Q: A phenylalanine sits in a loop near the tail of this largely helical target, a sigma factor from Bacillales. What are we pairing it with?

Target: MNIKLGLVARAKAGDSDAFQMLIHQEKANLYKMAFVYTRNEDDALEVFQETVYKALISISTLKDDQYVTTWLTRVLINTSVQHRGSGLSFRGLV

Starting nanobody: EVQLVESGGGLVQAGESLRLSCAASGSTSGILVWGWYRQPPGKQREGVAAILLELATNYAESVKGRFAISKANAKNTVYLQMNSLRPEDTAVYYCKVQTYSGDYWGQGTQVTVSS

Co-folded model of the target and the binder:
């Protein structure tokens, strides 16, 4: 049984618990990749958090659920290169 | 539709602590972000703390290290633990949630810190 695809479908439908479980499965790889781009633990954490926020508000736009890991990676890479100059963000909520 | 009720405000002396609570009711399964905001006397409302599910937190610079936001897992309730309170923390504190269908605000709770 592919538990990840079930989590993606539920997350796209607005199930925030499913989204959180999906992120827990991906977070080690996402954080590792954030560190590769930022070379700084604090910046990597911030990039990871911004990636999660952007993914949460946009996961409903994911066309093919089986590509969720690639899609998250793309969101993270884009976040890493825009980190210092981003407009709307989770950091900006406060 | 989400309704929010804040509680835990009051009058305290500088250096003391308070814990605010925000209880949500209604369609709560769609809540993505919980936030605390405050409006000091004669000033605009400003962000204090936010929590993204149970995944991330962020704080205004002026409260980092003194305030902590947390979420009760089994309840639709968030807390704001406010330690080492200062007179400039005096404000009406509001809870806000961001959901898939929109943002919702509480009515606010007064926090007054005397010197």
């Amino acid at each position: 049984m592919n538990i990840k695809l079930g989590l993606v479908a539920r997350a796209k439908a607005g199930d925030s618990d499913a989204f959180q479980m999906l992120i827990h499965q991906e977070k080690a790889n996402l954080y590792k990749m954030a560190f590769v781009y930022t070379r700084n633990e604090d910046d990597a954490l911030e990039v990871f958090q911004e990636t999660v926020y952007k993914a949460l508000i946009s996961i409903s736009t994911l066309k093919d659920d089986q590509y969720v890991t690639t899609w998250l990676t793309r969101v993270l890479i884009n976040t890493s290169v825009q980190h210092r100059g981003s407009g709307l963000s989770f950091r900006g909520l406060v | 539709e989400v309704q929010l009720v804040e509680s835990g405000g009051g009058l305290v002396q500088a250096g003391e602590s308070l814990r605010l609570s925000c209880a949500a009711s209604g369609s709560t399964s769609g809540i993505l972000v919980w936030g605390w905001y405050r409006q000091p006397p004669g000033k605009q409302r400003e962000g204090v703390a936010a929590i993204l599910l149970e995944l991330a937190t962020n704080y205004a610079e002026s409260v980092k290290g003194r305030f902590a936001i947390s979420k009760a897992n089994a309840k639709n309730t968030v807390y704001l633990q406010m330690n080492s309170l200062r007179p400039e923390d005096t404000a009406v504190y509001y809870c806000k949630v961001q959901t898939y269908s929109g943002d919702y605000w509480g009515q606010g709770t007064q926090v007054t810190v005397s010197s």

A: A single antibody domain, numbered sequentially along its chain, with no reliably predicted pose at the start. Every structure and binding verdict here comes from computation, with no experimental measurement behind it.

Q: What does changing the nanobody's leucine 53 to methionine do?

A: Leu53, in CDR2, has no dependable contacts yet. Predicted affinity is lower, so the parent sequence stays. The mutant's pose is also uncertain, leaving the difference unexplained.

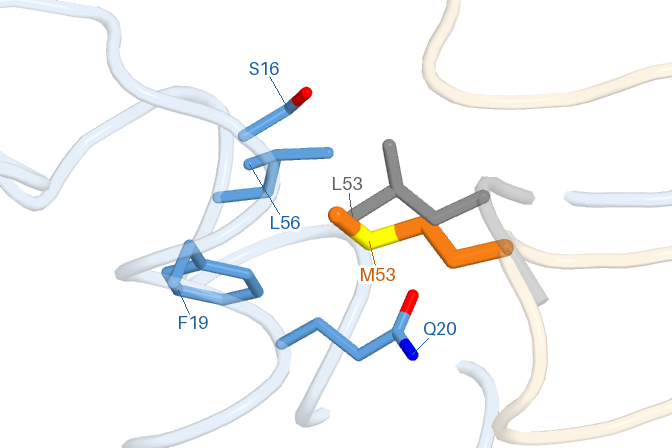
Leucine 53 to methionine near target Phe19, Gln20 and Leu56, with the old side chain gray, the new one orange and target residues blue. In every panel, a dashed line is a polar contact in that particular model; some don't hold up in repeat predictions, and the text doesn't count them.

Q: And leucine 32 to methionine, in CDR1?

A: Leu32 likewise has no assignable partners. The mutation is predicted to boost binding, and this mutant becomes the parent sequence. A credible pose appears, with Met32 against target Leu56. Its flexible, unbranched chain may settle more easily on that hydrophobic spot.

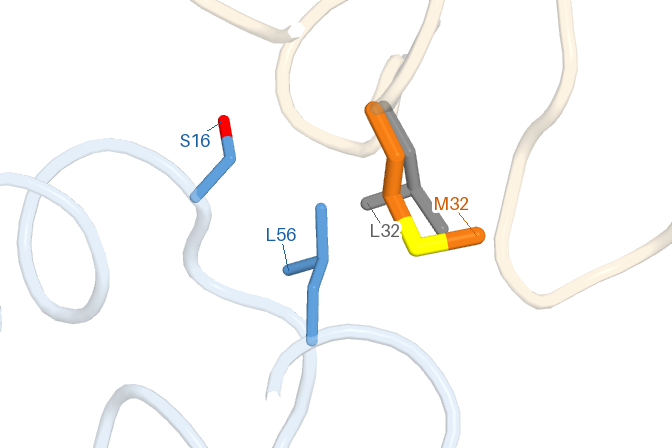
Leucine 32 to methionine, with target Ser16 and Leu56.

Q: What about leucine 52 to tyrosine?

A: Leu52, in CDR2, nestles against target Val52, Tyr53 and the loop phenylalanine, Phe90. Predicted affinity is far lower, and the mutation is dropped. The pose becomes unreliable, perhaps because a rigid ring with a hydroxyl fits poorly among those side chains.

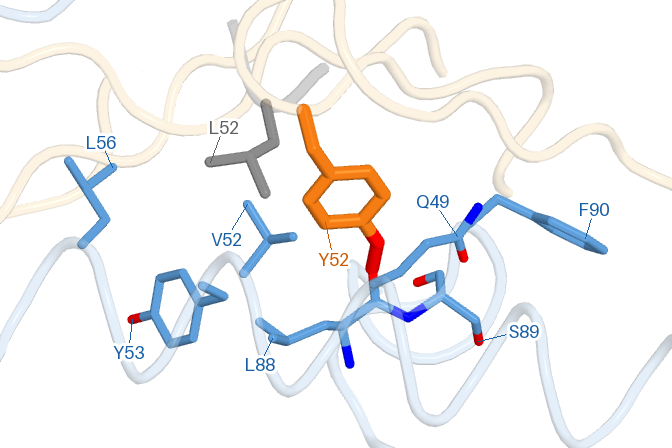
Leucine 52 to tyrosine, with target Val52, Tyr53 and Phe90.

Q: How does leucine 55 to phenylalanine fare?

A: Leu55, also in CDR2, lies against target Gln20, Ile23, His24 and Val52. The change is predicted to boost binding greatly and enters the parent sequence. Phe55 keeps those partners, reaches Phe48 and hydrogen-bonds through its backbone to Gln49. The ring probably fills the space between these helices better. Nanobody Ser29 and Ile31 also gain backbone hydrogen bonds to target Ser16.

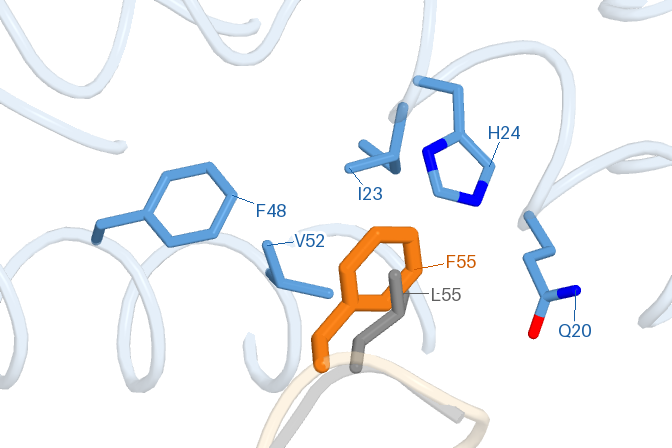
Leucine 55 to phenylalanine, with target Gln20, Ile23, His24, Phe48 and Val52.

Q: Suppose we change leucine 52 to aspartate?

A: Leu52 still rests on target Val52, Tyr53 and Phe90. This mutant has much lower predicted affinity and is set aside. No trustworthy pose remains, plausibly because burying a charge in a hydrophobic patch is costly.

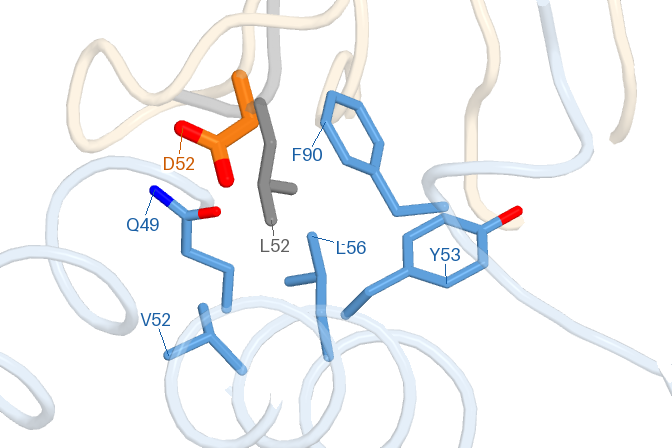
Leucine 52 to aspartate, overlaid on the earlier pose, with target Val52, Tyr53 and Phe90.

Q: And leucine 52 to alanine?

A: The same leucine contacts are at stake. Alanine is predicted to diminish binding sharply, so leucine stays. Ala52 touches only target Phe90, its methyl group apparently too short to reach Val52 and Tyr53.

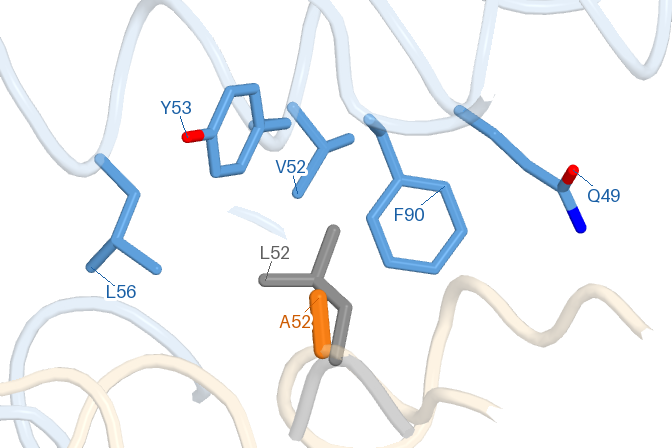
Leucine 52 to alanine, with target Val52, Tyr53 and Phe90.

Q: What happens in CDR3 with tyrosine 100 to arginine?

A: Tyr100 contacts target Gly14 and Leu56, hydrogen-bonding to the latter's backbone. Predicted affinity is higher, and arginine joins the parent sequence. Arg100 lies along target Lys12, Ala13 and Gly14 and bonds to the Lys12 backbone. A positive group may suit this helix end, where backbone carbonyls tend to be exposed.

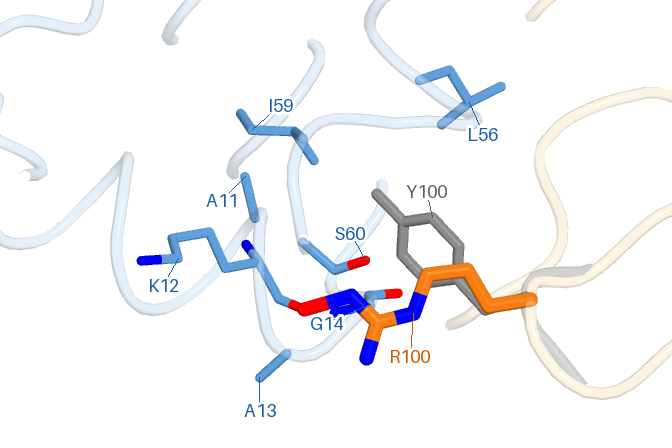
Tyrosine 100 to arginine, with target Lys12, Ala13, Gly14 and Leu56.

Q: How about asparagine 58 to valine?

A: Asn58, in CDR2, meets target Phe90, Arg91 and Val94, with a hydrogen bond to the Arg91 backbone. Predicted affinity is far lower, and the parent sequence stands. Val58 touches target Phe90 and Leu93, but its side chain cannot hydrogen-bond, which likely weakens the hold on this tail. Nanobody Arg100 also switches its bond from target Lys12 to Leu56.

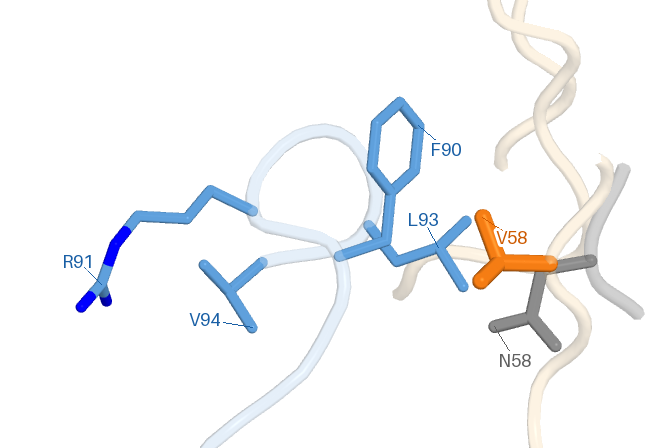
Asparagine 58 to valine, with target Phe90, Arg91, Leu93 and Val94.

Q: What comes of leucine 52 to phenylalanine?

A: Leu52 again starts against target Val52, Tyr53 and Phe90. The mutation is predicted to diminish binding greatly and is discarded. Phe52 keeps all those partners and adds Leu56, but nanobody Phe55 loses target His24 and Phe48, shifting toward Phe19. The extra bulk seems to displace that neighbor. Given the tyrosine, aspartate and alanine results, this spot appears to demand both hydrophobicity and the right size.

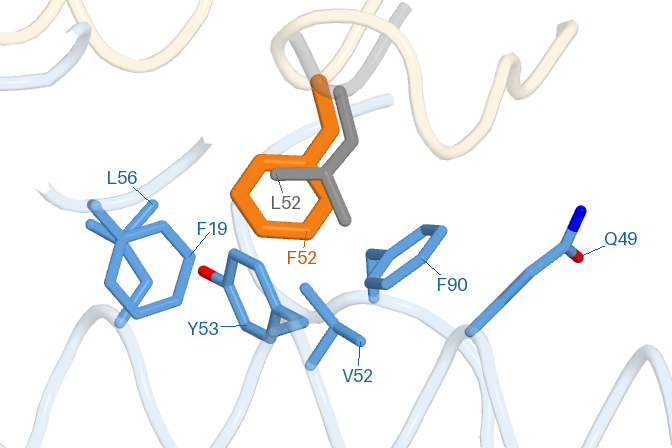
Leucine 52 to phenylalanine, with target Val52, Tyr53, Leu56 and Phe90.

Q: And glutamate 54 to aspartate?

A: Glu54, in CDR2, hydrogen-bonds to target Gln20 through both side chain and backbone. With aspartate, predicted affinity is higher, making this the parent sequence. Asp54 retains those bonds and adds another to His24, so the shorter chain probably positions its carboxylate better. Elsewhere, nanobody Val33 gains target Leu93 and Arg100 bonds to the target's Ala11 backbone, while a few other contacts lapse.

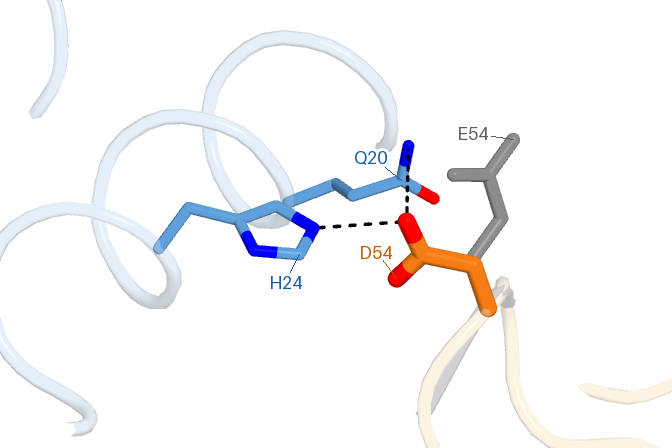
Glutamate 54 to aspartate, with target Gln20 and His24.

Q: What does tyrosine 59 to arginine do?

A: Tyr59, in CDR2, only grazes target Val94. Predicted affinity is much lower, so tyrosine is retained. Arg59 merely brushes target Phe90, and local contacts do not explain the drop. The nanobody's backbone bonds to target Ser16 and Gln49 disappear, suggesting that tyrosine supports the pose indirectly.

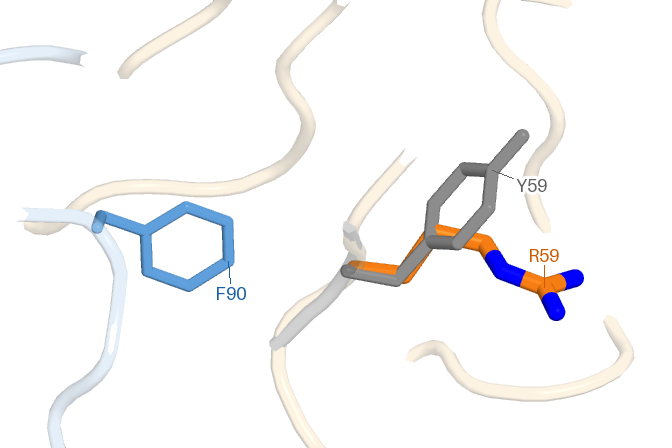
Tyrosine 59 to arginine near target Phe90, with the earlier nanobody overlaid on the new pose.

Q: What about glycine 30 to glutamate?

A: Gly30, in CDR1, makes faint contact with target Gly14 and Ser16. Predicted affinity is about the same, and the parent sequence keeps glycine. Glu30 bonds to Ser16 through its backbone, so the new side chain seems to add little. Nanobody Gln98 meanwhile loses its packing against target Tyr53.

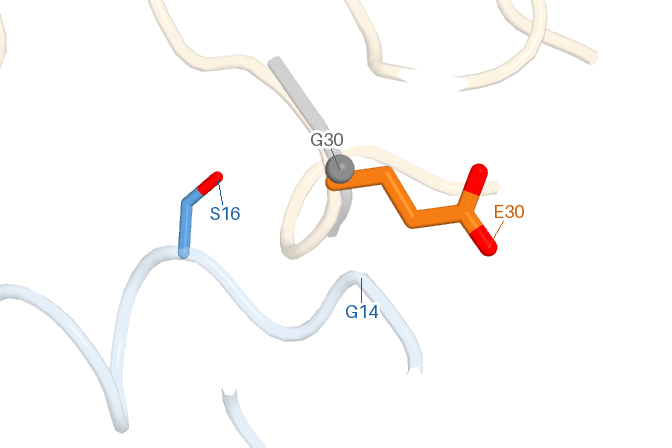
Glycine 30 to glutamate, with target Gly14 and Ser16.

Q: And aspartate 54 to isoleucine?

A: Asp54 hydrogen-bonds to target Gln20 and His24. Isoleucine is predicted to diminish binding severely and is not kept. Ile54 leans on Gln20 without any of those bonds, and nanobody Phe55 loses target His24 too. This polar spot appears to need a hydrogen-bonding partner.

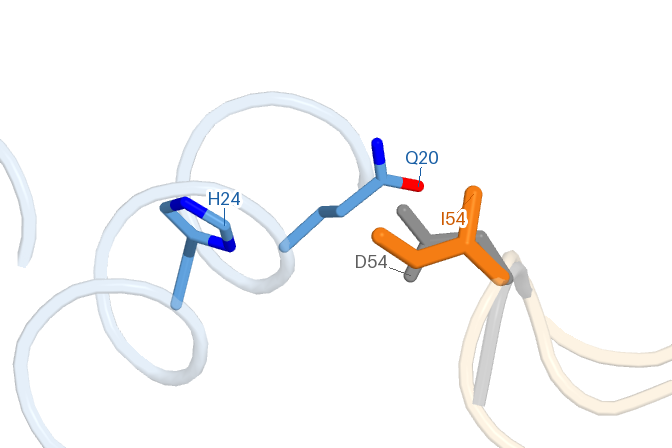
Aspartate 54 to isoleucine, with target Gln20 and His24.

Q: How does serine 29 to valine turn out?

A: Ser29, in CDR1, forms a backbone-to-backbone hydrogen bond with target Ser16. Predicted binding is essentially unchanged, so serine remains. Val29 preserves that bond, adds another from its backbone to Ser16 and touches Asp15. An interaction carried by the main chain probably depends little on the side chain.

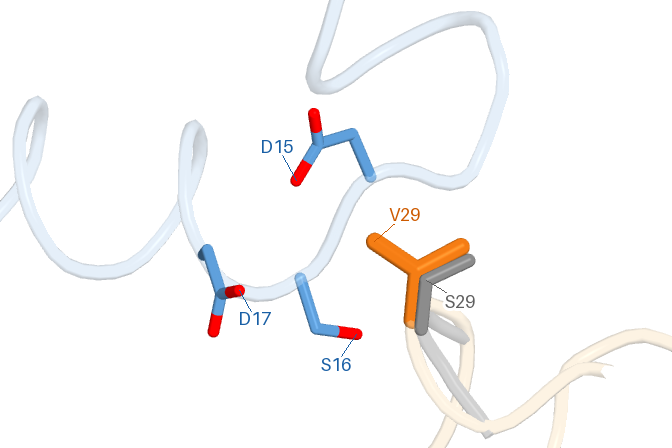
Serine 29 to valine, with target Asp15, Ser16 and Asp17.

Q: What follows from phenylalanine 55 to leucine?

A: Phe55 sits among target Gln20, Ile23, His24, Phe48 and Val52, its backbone bonded to Gln49. Predicted affinity is far lower, and phenylalanine stays. Leu55 picks up Phe19 but loses His24, Phe48 and the Gln49 bond. Nanobody Ser29 and Ile31 release target Ser16, and Asp54 loses its bond to target His24. This mirrors the forward mutation, suggesting that the ring steadies the wider interface.

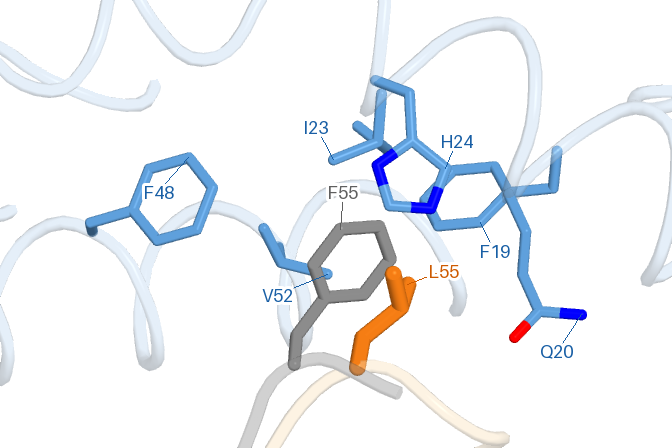
Phenylalanine 55 to leucine, with target Phe19, Ile23, His24, Phe48 and Val52.

Q: And arginine 100 to histidine?

A: Arg100 hydrogen-bonds to the backbone of target Ala11 and Lys12. Predicted affinity holds roughly level, and the parent sequence keeps arginine. His100 gives up those bonds and rests on target Gly14 and Leu56, much as tyrosine does. Arginine's bonds therefore look dispensable, and the contacts do not explain why tyrosine fares less well.

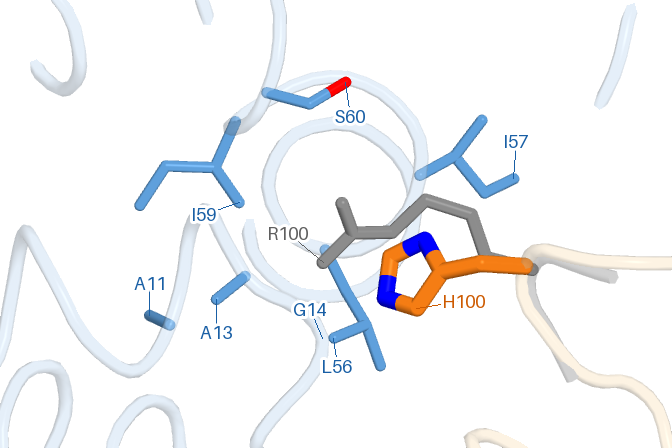
Arginine 100 to histidine, with target Ala11, Gly14 and Leu56.

Q: Which design is best overall?

A: The one combining leucine 32 to methionine, leucine 55 to phenylalanine, tyrosine 100 to arginine and glutamate 54 to aspartate. Its predicted affinity is far higher than the starting design's, and its modelled interface is confident.

Best sequence: EVQLVESGGGLVQAGESLRLSCAASGSTSGIMVWGWYRQPPGKQREGVAAILLDFATNYAESVKGRFAISKANAKNTVYLQMNSLRPEDTAVYYCKVQTRSGDYWGQGTQVTVSS

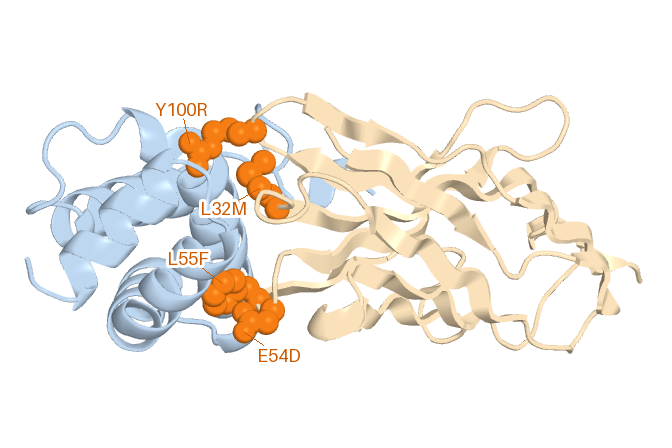
The final complex, with the target pale blue, the nanobody pale orange and side chains that differ from the start as orange spheres.

Q: What does this target want from a binder?

A: The predictions favor an interface centered on CDR2. They prefer phenylalanine at nanobody position 55, against target Ile23, His24, Phe48 and Val52, and leucine at 52, against target Val52, Tyr53 and Phe90. Short polar side chains complete this core, with Asp54 bonding to target Gln20 and His24, and Asn58 to the backbone of target Arg91.

Around it, they favor nanobody Met32 against target Leu56 and Ile57, arginine or histidine at 100, and keeping Tyr59 and, less certainly, Leu53. Positions 29 and 30, which meet target Ser16 through their backbones, tolerate the substitutions tried. The changes predicted to cost most are a ring, a charge or a tiny side chain at 52, leucine at 55, arginine at 59, and hydrophobic replacements for the hydrogen-bonding residues at 54 and 58.